Scientist: Which surface does this 65-residue minibinder cover? The target is biogenesis of lysosome-related organelles complex 1 subunit 6, from Phytophthora.

Target: MSNAFVATVQPSLDATIHRIAELKENQQRLLKVLEEQNAAIKSNRQLEDAAVVLEKLPFYAKKLQGIKLAMQEISTSTEKMKRRAEDLRIDAQSHAIKKENKRDAQSQWNKLYAAKSSSASAPPGPS

Starting binder: SADEIRKEIIKIIDEILDIIAQLLEVAKQKPSPESNKRILELAKKLKEKNSELAKKMKEFIKALQ

In silico complex, binder last:
């Protein structure tokens, strides 16, 4: 799980880091424009330049939404990798146990699977 | 931790999106002393939250290393 897990998620993390850096630059540009607007407002009420600043806010909001989704995806991907690694560990352990009783387990699985074909306990069919 | 910082960033982004939505709504109203004052208040909040987001983004990137 350690190095193999990191190698699997690293490209997604790198892409997210790149996107965050771009958003930081875009955010700083927007901040500068908002500071100029704020200074103009403080100096006396010149809000006609505000339309230019406000015009860019929908684009900024869309960028922020994209970053939010990317950060949520990182957490989901990490959880899936943890489950996949645990499933592989369990399968390796189950395979070792079944090595002794493979014939019986397959026969009993077929019988159990046919009897328990419900949505909650339908095991996958081995071959 | 990086996961804690990630959750904070998501929260700050939601707050910024709410401020932007309010700014865009007020900007559609006819200019008035009241709407101008509201724009100033929201712009100040947006500036503060943008700075907070930038700091948290830097912390998140460092925590991934």
């Amino acid at each position: 799980m350690s190095n193999a897990f990191v190698a699997t998620v690293q490209p997604s993390l790198d892409a997210t880091i790149h996107r965050i850096a771009e958003l930081k630059e875009n955010q700083q540009r927007l901040l500068k424009v908002l500071e100029e607007q704020n200074a103009a407002i403080k100096s006396n009420r010149q809000l006609e330049d505000a339309a230019v600043v406000l015009e860019k806010l929908p684009f900024y909001a869309k960028k922020l939404q994209g970053i939010k989704l990317a950060m949520q995806e990182i957490s989901t991907s990490t959880e899936k990798m943890k489950r996949r690694a645990e499933d592989l560990r369990i399968d390796a352990q189950s395979h070792a146990i079944k090595k002794e009783n493979k014939r019986d387990a397959q026969s009993q699985w077929n019988k159990l699977y046919a009897a328990k074909s419900s949505s909650a306990s339908a095991p996958p069919g081995p071959s | 931790s990086a996961d804690e910082i990630r959750k904070e960033i998501i929260k700050i982004i939601d707050e910024i999106l709410d401020i932007i939505a309010q700014l865009l709504e007020v900007a559609k109203q006819k200019p008035s002393p009241e709407s101008n004052k509201r724009i100033l208040e929201l712009a100040k909040k947006l500036k503060e939250k943008n700075s907070e987001l930038a700091k948290k983004m830097k912390e998140f990137i460092k925590a991934l290393q």

Colleague: Its two helices lie along a largely hydrophobic helical surface, the first covering target Leu54 to Ser75 and the second target Ile17 to Glu35. Every structure and binding outcome here is computed rather than measured.

Scientist: The first candidate has I39R and A54E, where neither original residue has a steady target contact. True or false: the pair weakens binding.

Colleague: True, predicted binding is weaker, so the start remains the working design. Arg39 only grazes the target, while Glu54 meets target Ile20 and forms a salt bridge with target Lys24. The pose shifts, but the contacts don't explain the loss.

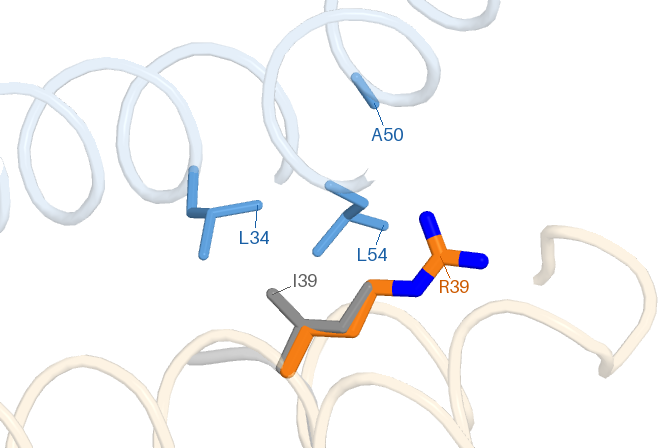
I39R near target Leu34, Ala50 and Leu54, with the old binder overlaid on the new pose, the old side chain gray, the new orange and target residues blue. Dashes in these pictures mark polar contacts in a single prediction; the discussion ignores those that don't recur across predictions.

Scientist: Binder Lys58 lies against the like-charged target Lys24. Does K58A weaken the interaction?

Colleague: No, the modelled interaction is essentially unaffected, and Lys58 stays. Alanine makes no steady contact, so any relief from repulsion may be offset by lost packing.

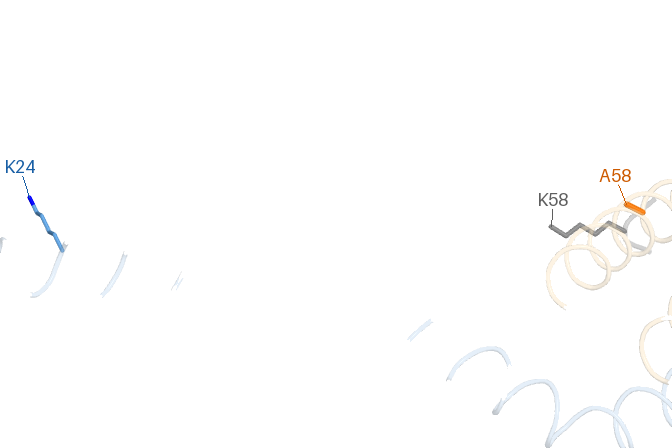
K58A with target Lys24.

Scientist: Binder Ile9 rests on target Met71, and Ile61 brushes target Ile17 and Ile20. Does I9V with I61Y improve binding, or is it a liability?

Colleague: Neither; it's predicted to be neutral and isn't kept. Val9 still reaches target Met71 and Tyr61 leans on target Ile20, probably preserving similar hydrophobic coverage.

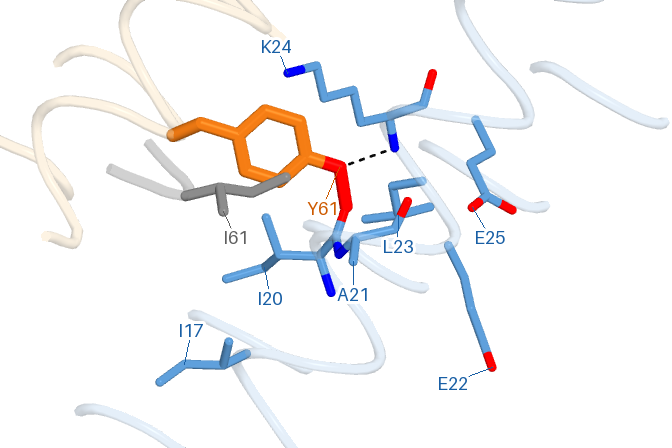
I61Y with target residues including Ile17, Ile20 and Lys24.

Scientist: Binder Leu23 touches target Leu54 and Leu57, and Phe60 touches target Ile20 and Met71. What is the expected effect of L23R with F60Y?

Colleague: They're expected to enhance binding, and both enter the working design. Arg23 retains target Leu57, while binder Tyr60 sits against target Leu23 and Met71. Binder Asp3 also gains a salt bridge to target Lys82. Both new side chains combine packing surface with a polar tip, which may suit partly exposed sites, but neither can be credited alone.

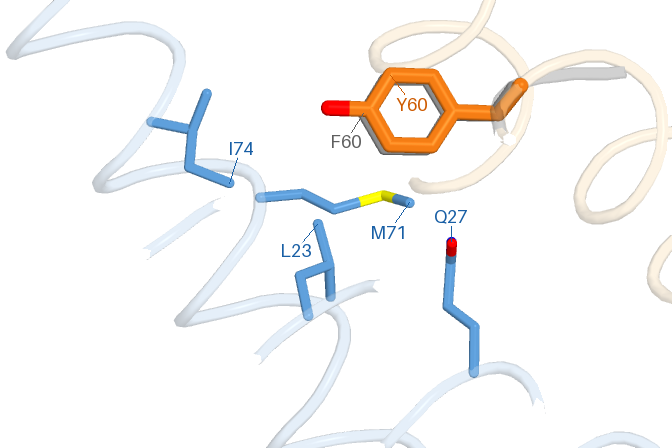
F60Y with target Leu23, Gln27, Met71 and Ile74, the old binder overlaid on the new pose.

Scientist: Binder Asp14 pairs with target Lys68, and binder Leu64 contacts target Ile20 and Lys24. True or false: D14T with L64M makes a weaker binder.

Colleague: False; computed binding barely shifts, and neither is retained. Thr14 hydrogen-bonds to target Lys68 and Met64 keeps target Ile20, so the replacements seem to do comparable jobs.

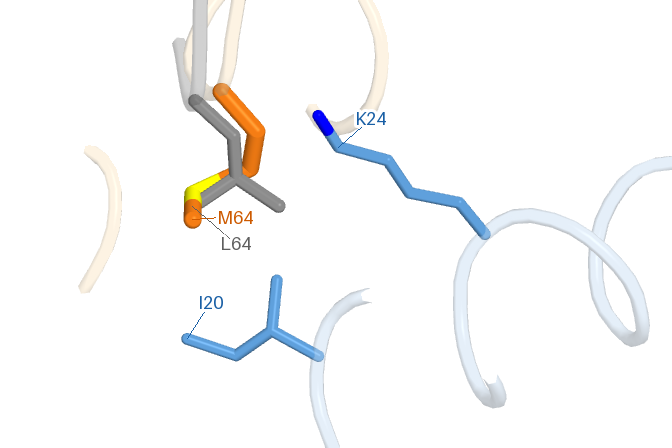
L64M with target Ile20 and Lys24.

Scientist: Binder Asp3 has that bridge to target Lys82, and Ile13 nestles among target Leu64, Ile67 and Lys68. Do D3K and I13V weaken the interaction?

Colleague: No, it's predicted to hold steady, and the working design stands. Lys3 skims target Glu79, and Val13 keeps only target Leu64. The lost bridge and packing appear dispensable here.

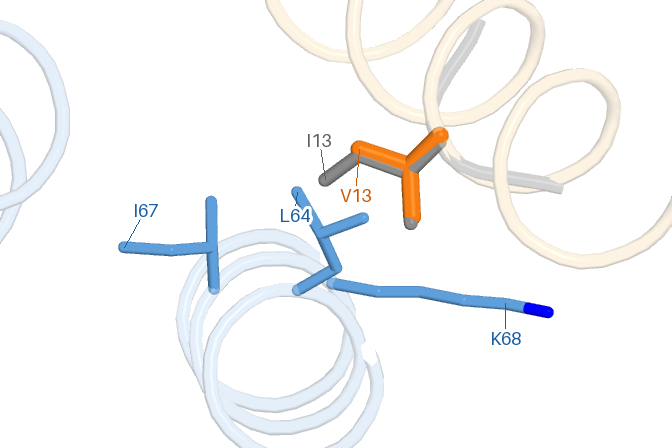
I13V with target Leu64, Ile67 and Lys68.

Scientist: Binder Ile10 covers target Lys68 and Met71; binder Ile20 covers target Leu57, Tyr60 and Ala61. Are I10V and I20V an improvement or a liability?

Colleague: Neither, by prediction, so both isoleucines stay. Val10 keeps target Lys68 and Val20 keeps target Leu57, suggesting that slightly smaller hydrophobic side chains suffice.

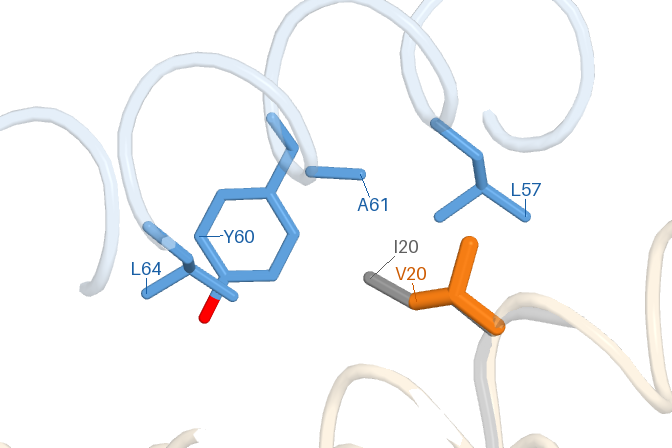
I20V with target Leu57, Tyr60, Ala61 and Leu64.

Scientist: Binder Leu46 currently rests against target Ile41. In short, what should L46R do?

Colleague: It's expected to enhance binding, and it joins the working design. Arg46 hydrogen-bonds to target Gln37, forms a salt bridge with target Glu48 and lies along target Leu57. Its long stem and charged tip probably match this mixed polar and hydrophobic patch.

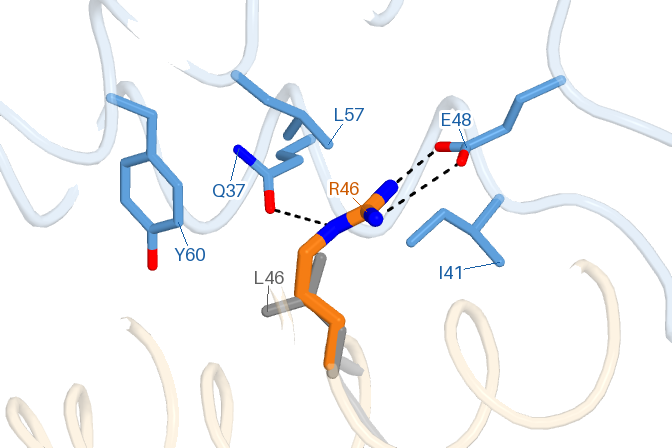
L46R with target Gln37, Ile41, Glu48, Leu57 and Tyr60.

Scientist: Binder Asn36 now touches target Leu47, and Lys58 touches target Leu31. True or false: N36S with K58P weakens binding.

Colleague: True, modelled binding weakens, and both are dropped. Ser36 has no steady contact, Pro58 hardly reaches target Asn38, and the pose moves. Proline lacks the backbone hydrogen a helix needs and may distort this one, though its effect isn't isolated.

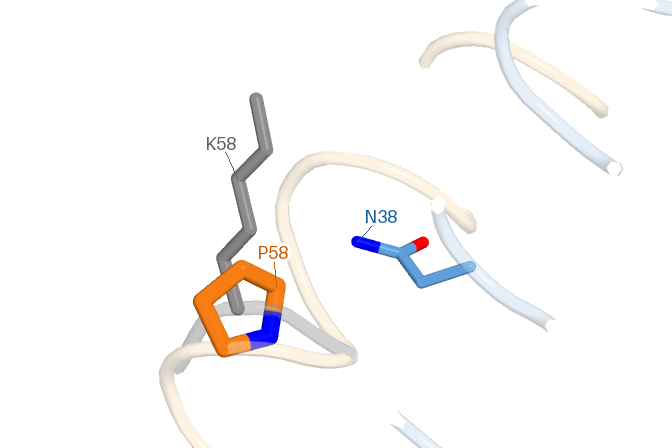
K58P with target Asn38, the old binder overlaid on the new pose.

Scientist: Binder Asp3 still pairs with target Lys82, while Lys47 packs and hydrogen-bonds with target Asn38 and Ile41. Do D3E and K47A weaken the interaction?

Colleague: No, the predicted interaction tightens, and both carry forward. Glu3 hydrogen-bonds to target Ser75. Ala47 keeps its backbone bond to target Asn38 and its contact with target Ile41. A small, helix-favoring residue may fit more comfortably there, but the contacts don't reveal which edit helps.

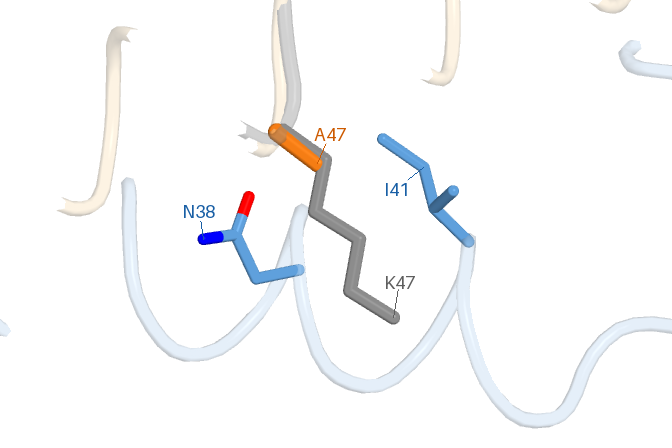
K47A with target Asn38 and Ile41.

Scientist: Binder Ile9 and Tyr60 share target Met71, and the tyrosine also meets target Leu23 and Gln27. Does I9Q with Y60F help, or is it a liability?

Colleague: It's a severe predicted liability and is discarded. No reliable bound arrangement emerges, so there are no new contacts to read. Phenylalanine served in the starting design, which casts suspicion on polar Gln9 at a hydrophobic site, without proving it responsible.

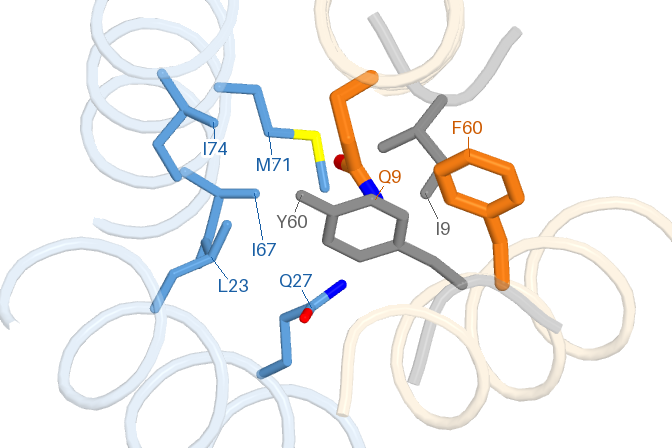
I9Q and Y60F with target Leu23, Gln27, Ile67, Met71 and Ile74, the candidate overlaid on the earlier pose.

Scientist: Binder Arg46 engages target Gln37, Glu48 and Leu57. What is the expected effect of R46Q?

Colleague: It's expected to diminish binding, so arginine stays. Gln46 keeps only the hydrogen bond to target Gln37, and binder Arg23 loses its bond to the backbone of target Glu48. This lone edit suggests that charge and reach matter beyond hydrogen bonding.

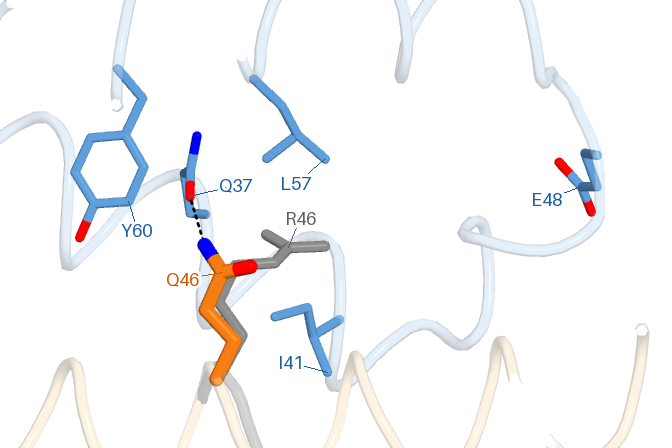
R46Q with target Gln37, Glu48 and Leu57 among the residues drawn.

Scientist: Suppose R46Q, at that same patch, comes with E3K, replacing the glutamate bonded to target Ser75. True or false: binding weakens.

Colleague: True in the predictions, and neither is adopted. Lys3 forms a salt bridge with target Glu79, but Gln46 again holds only target Gln37. The distant bridge apparently cannot make up for the arginine.

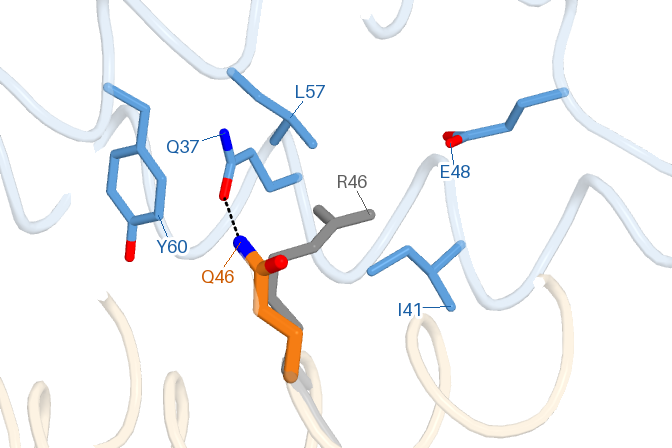
R46Q in this candidate, with target Gln37, Ile41, Glu48, Leu57 and Tyr60.

Scientist: Binder Leu24 lies against target Val53, Leu54 and Pro58, and binder Tyr60 against target Leu23, Gln27 and Met71. Do L24N and Y60M weaken the interaction?

Colleague: Yes, the computed interaction weakens greatly, and the working design is unchanged. Asn24 merely brushes target Leu57, and Met60 scarcely reaches target Gln27. Lost packing at both sites is a likely cause, though their shares are unknown.

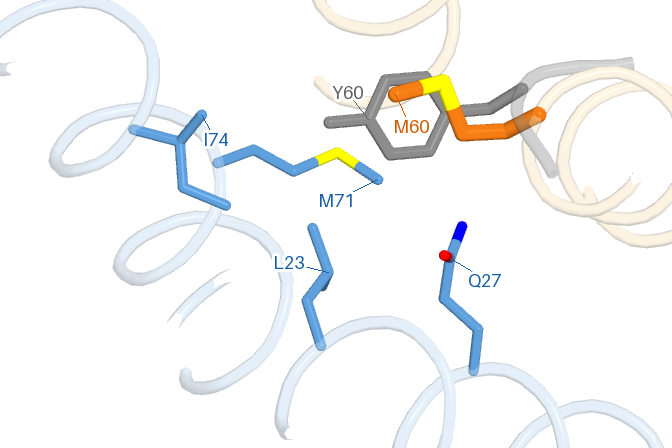
Y60M with target Leu23, Gln27, Met71 and Ile74.

Scientist: Binder Asn50 touches target Leu34 and hydrogen-bonds to target Gln37, Asn38 and Tyr60. Is N50W an improvement or a liability?

Colleague: A large liability, as modelled, so Asn50 stays. Tryptophan contacts target Leu30, Leu34, Tyr60 and Leu64, but the hydrogen bonds vanish and binder Ile20 and Leu24 lose some packing. Its bulk probably disrupts both the polar network and the neighboring helix's fit.

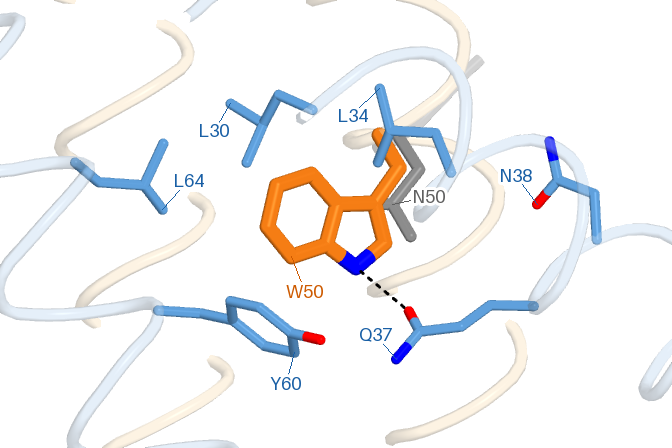
N50W with target Leu30, Leu34, Gln37, Asn38, Tyr60 and Leu64.

Scientist: Binder Asn50 holds that network, and binder Ile20 spans target Leu57, Tyr60 and Ala61. What is expected from I20G with N50D?

Colleague: They're expected to diminish binding sharply and aren't kept. The binder cannot be placed with confidence. Glycine may cost packing and helix stability, while aspartate replaces a hydrogen-bond donor with a charge that could be buried. Either could be responsible.

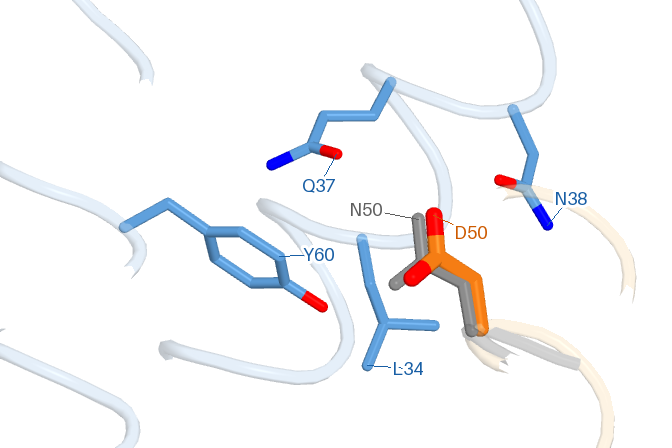
N50D with target Leu34, Gln37, Asn38 and Tyr60, the candidate overlaid on the earlier pose.

Scientist: Which design is best overall?

Colleague: The one carrying D3E, L23R, L46R, K47A and F60Y. Its predicted binding is far better than the start's, with a confidently modelled interface.

Final binder: SAEEIRKEIIKIIDEILDIIAQRLEVAKQKPSPESNKRILELAKKRAEKNSELAKKMKEYIKALQ

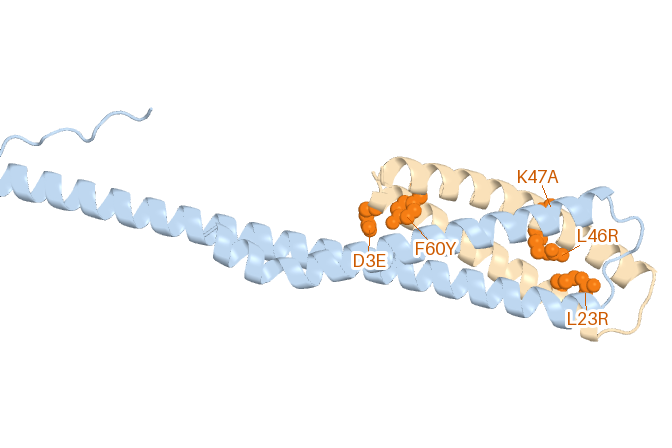
The whole final complex, with the target pale blue, the binder pale orange and side chains that differ from the start as orange spheres.

Scientist: So what does this target want from a binder?

Colleague: The predictions favor a hydrophobic stripe at binder positions 9, 10, 13, 16, 17, 20 and 24, facing target Val53 through Met71, with valine tolerated at 9, 10, 13 and 20 in the pairs tried. They favor Arg46 reaching target Glu48, which binder Arg23 also pairs with in the final model, and a compact amide at binder position 50 bonding to target Gln37, Asn38 and Tyr60. Binder Glu3, Arg23, Ala47 and the aromatic Tyr60 are favored only as members of paired edits.

They disfavor trading binder Arg46 for a shorter neutral residue or crowding position 50. Less certainly, they argue against polar residues at binder positions 9 and 24, losing the ring at 60, a charge at 50, and glycine or proline within the helices.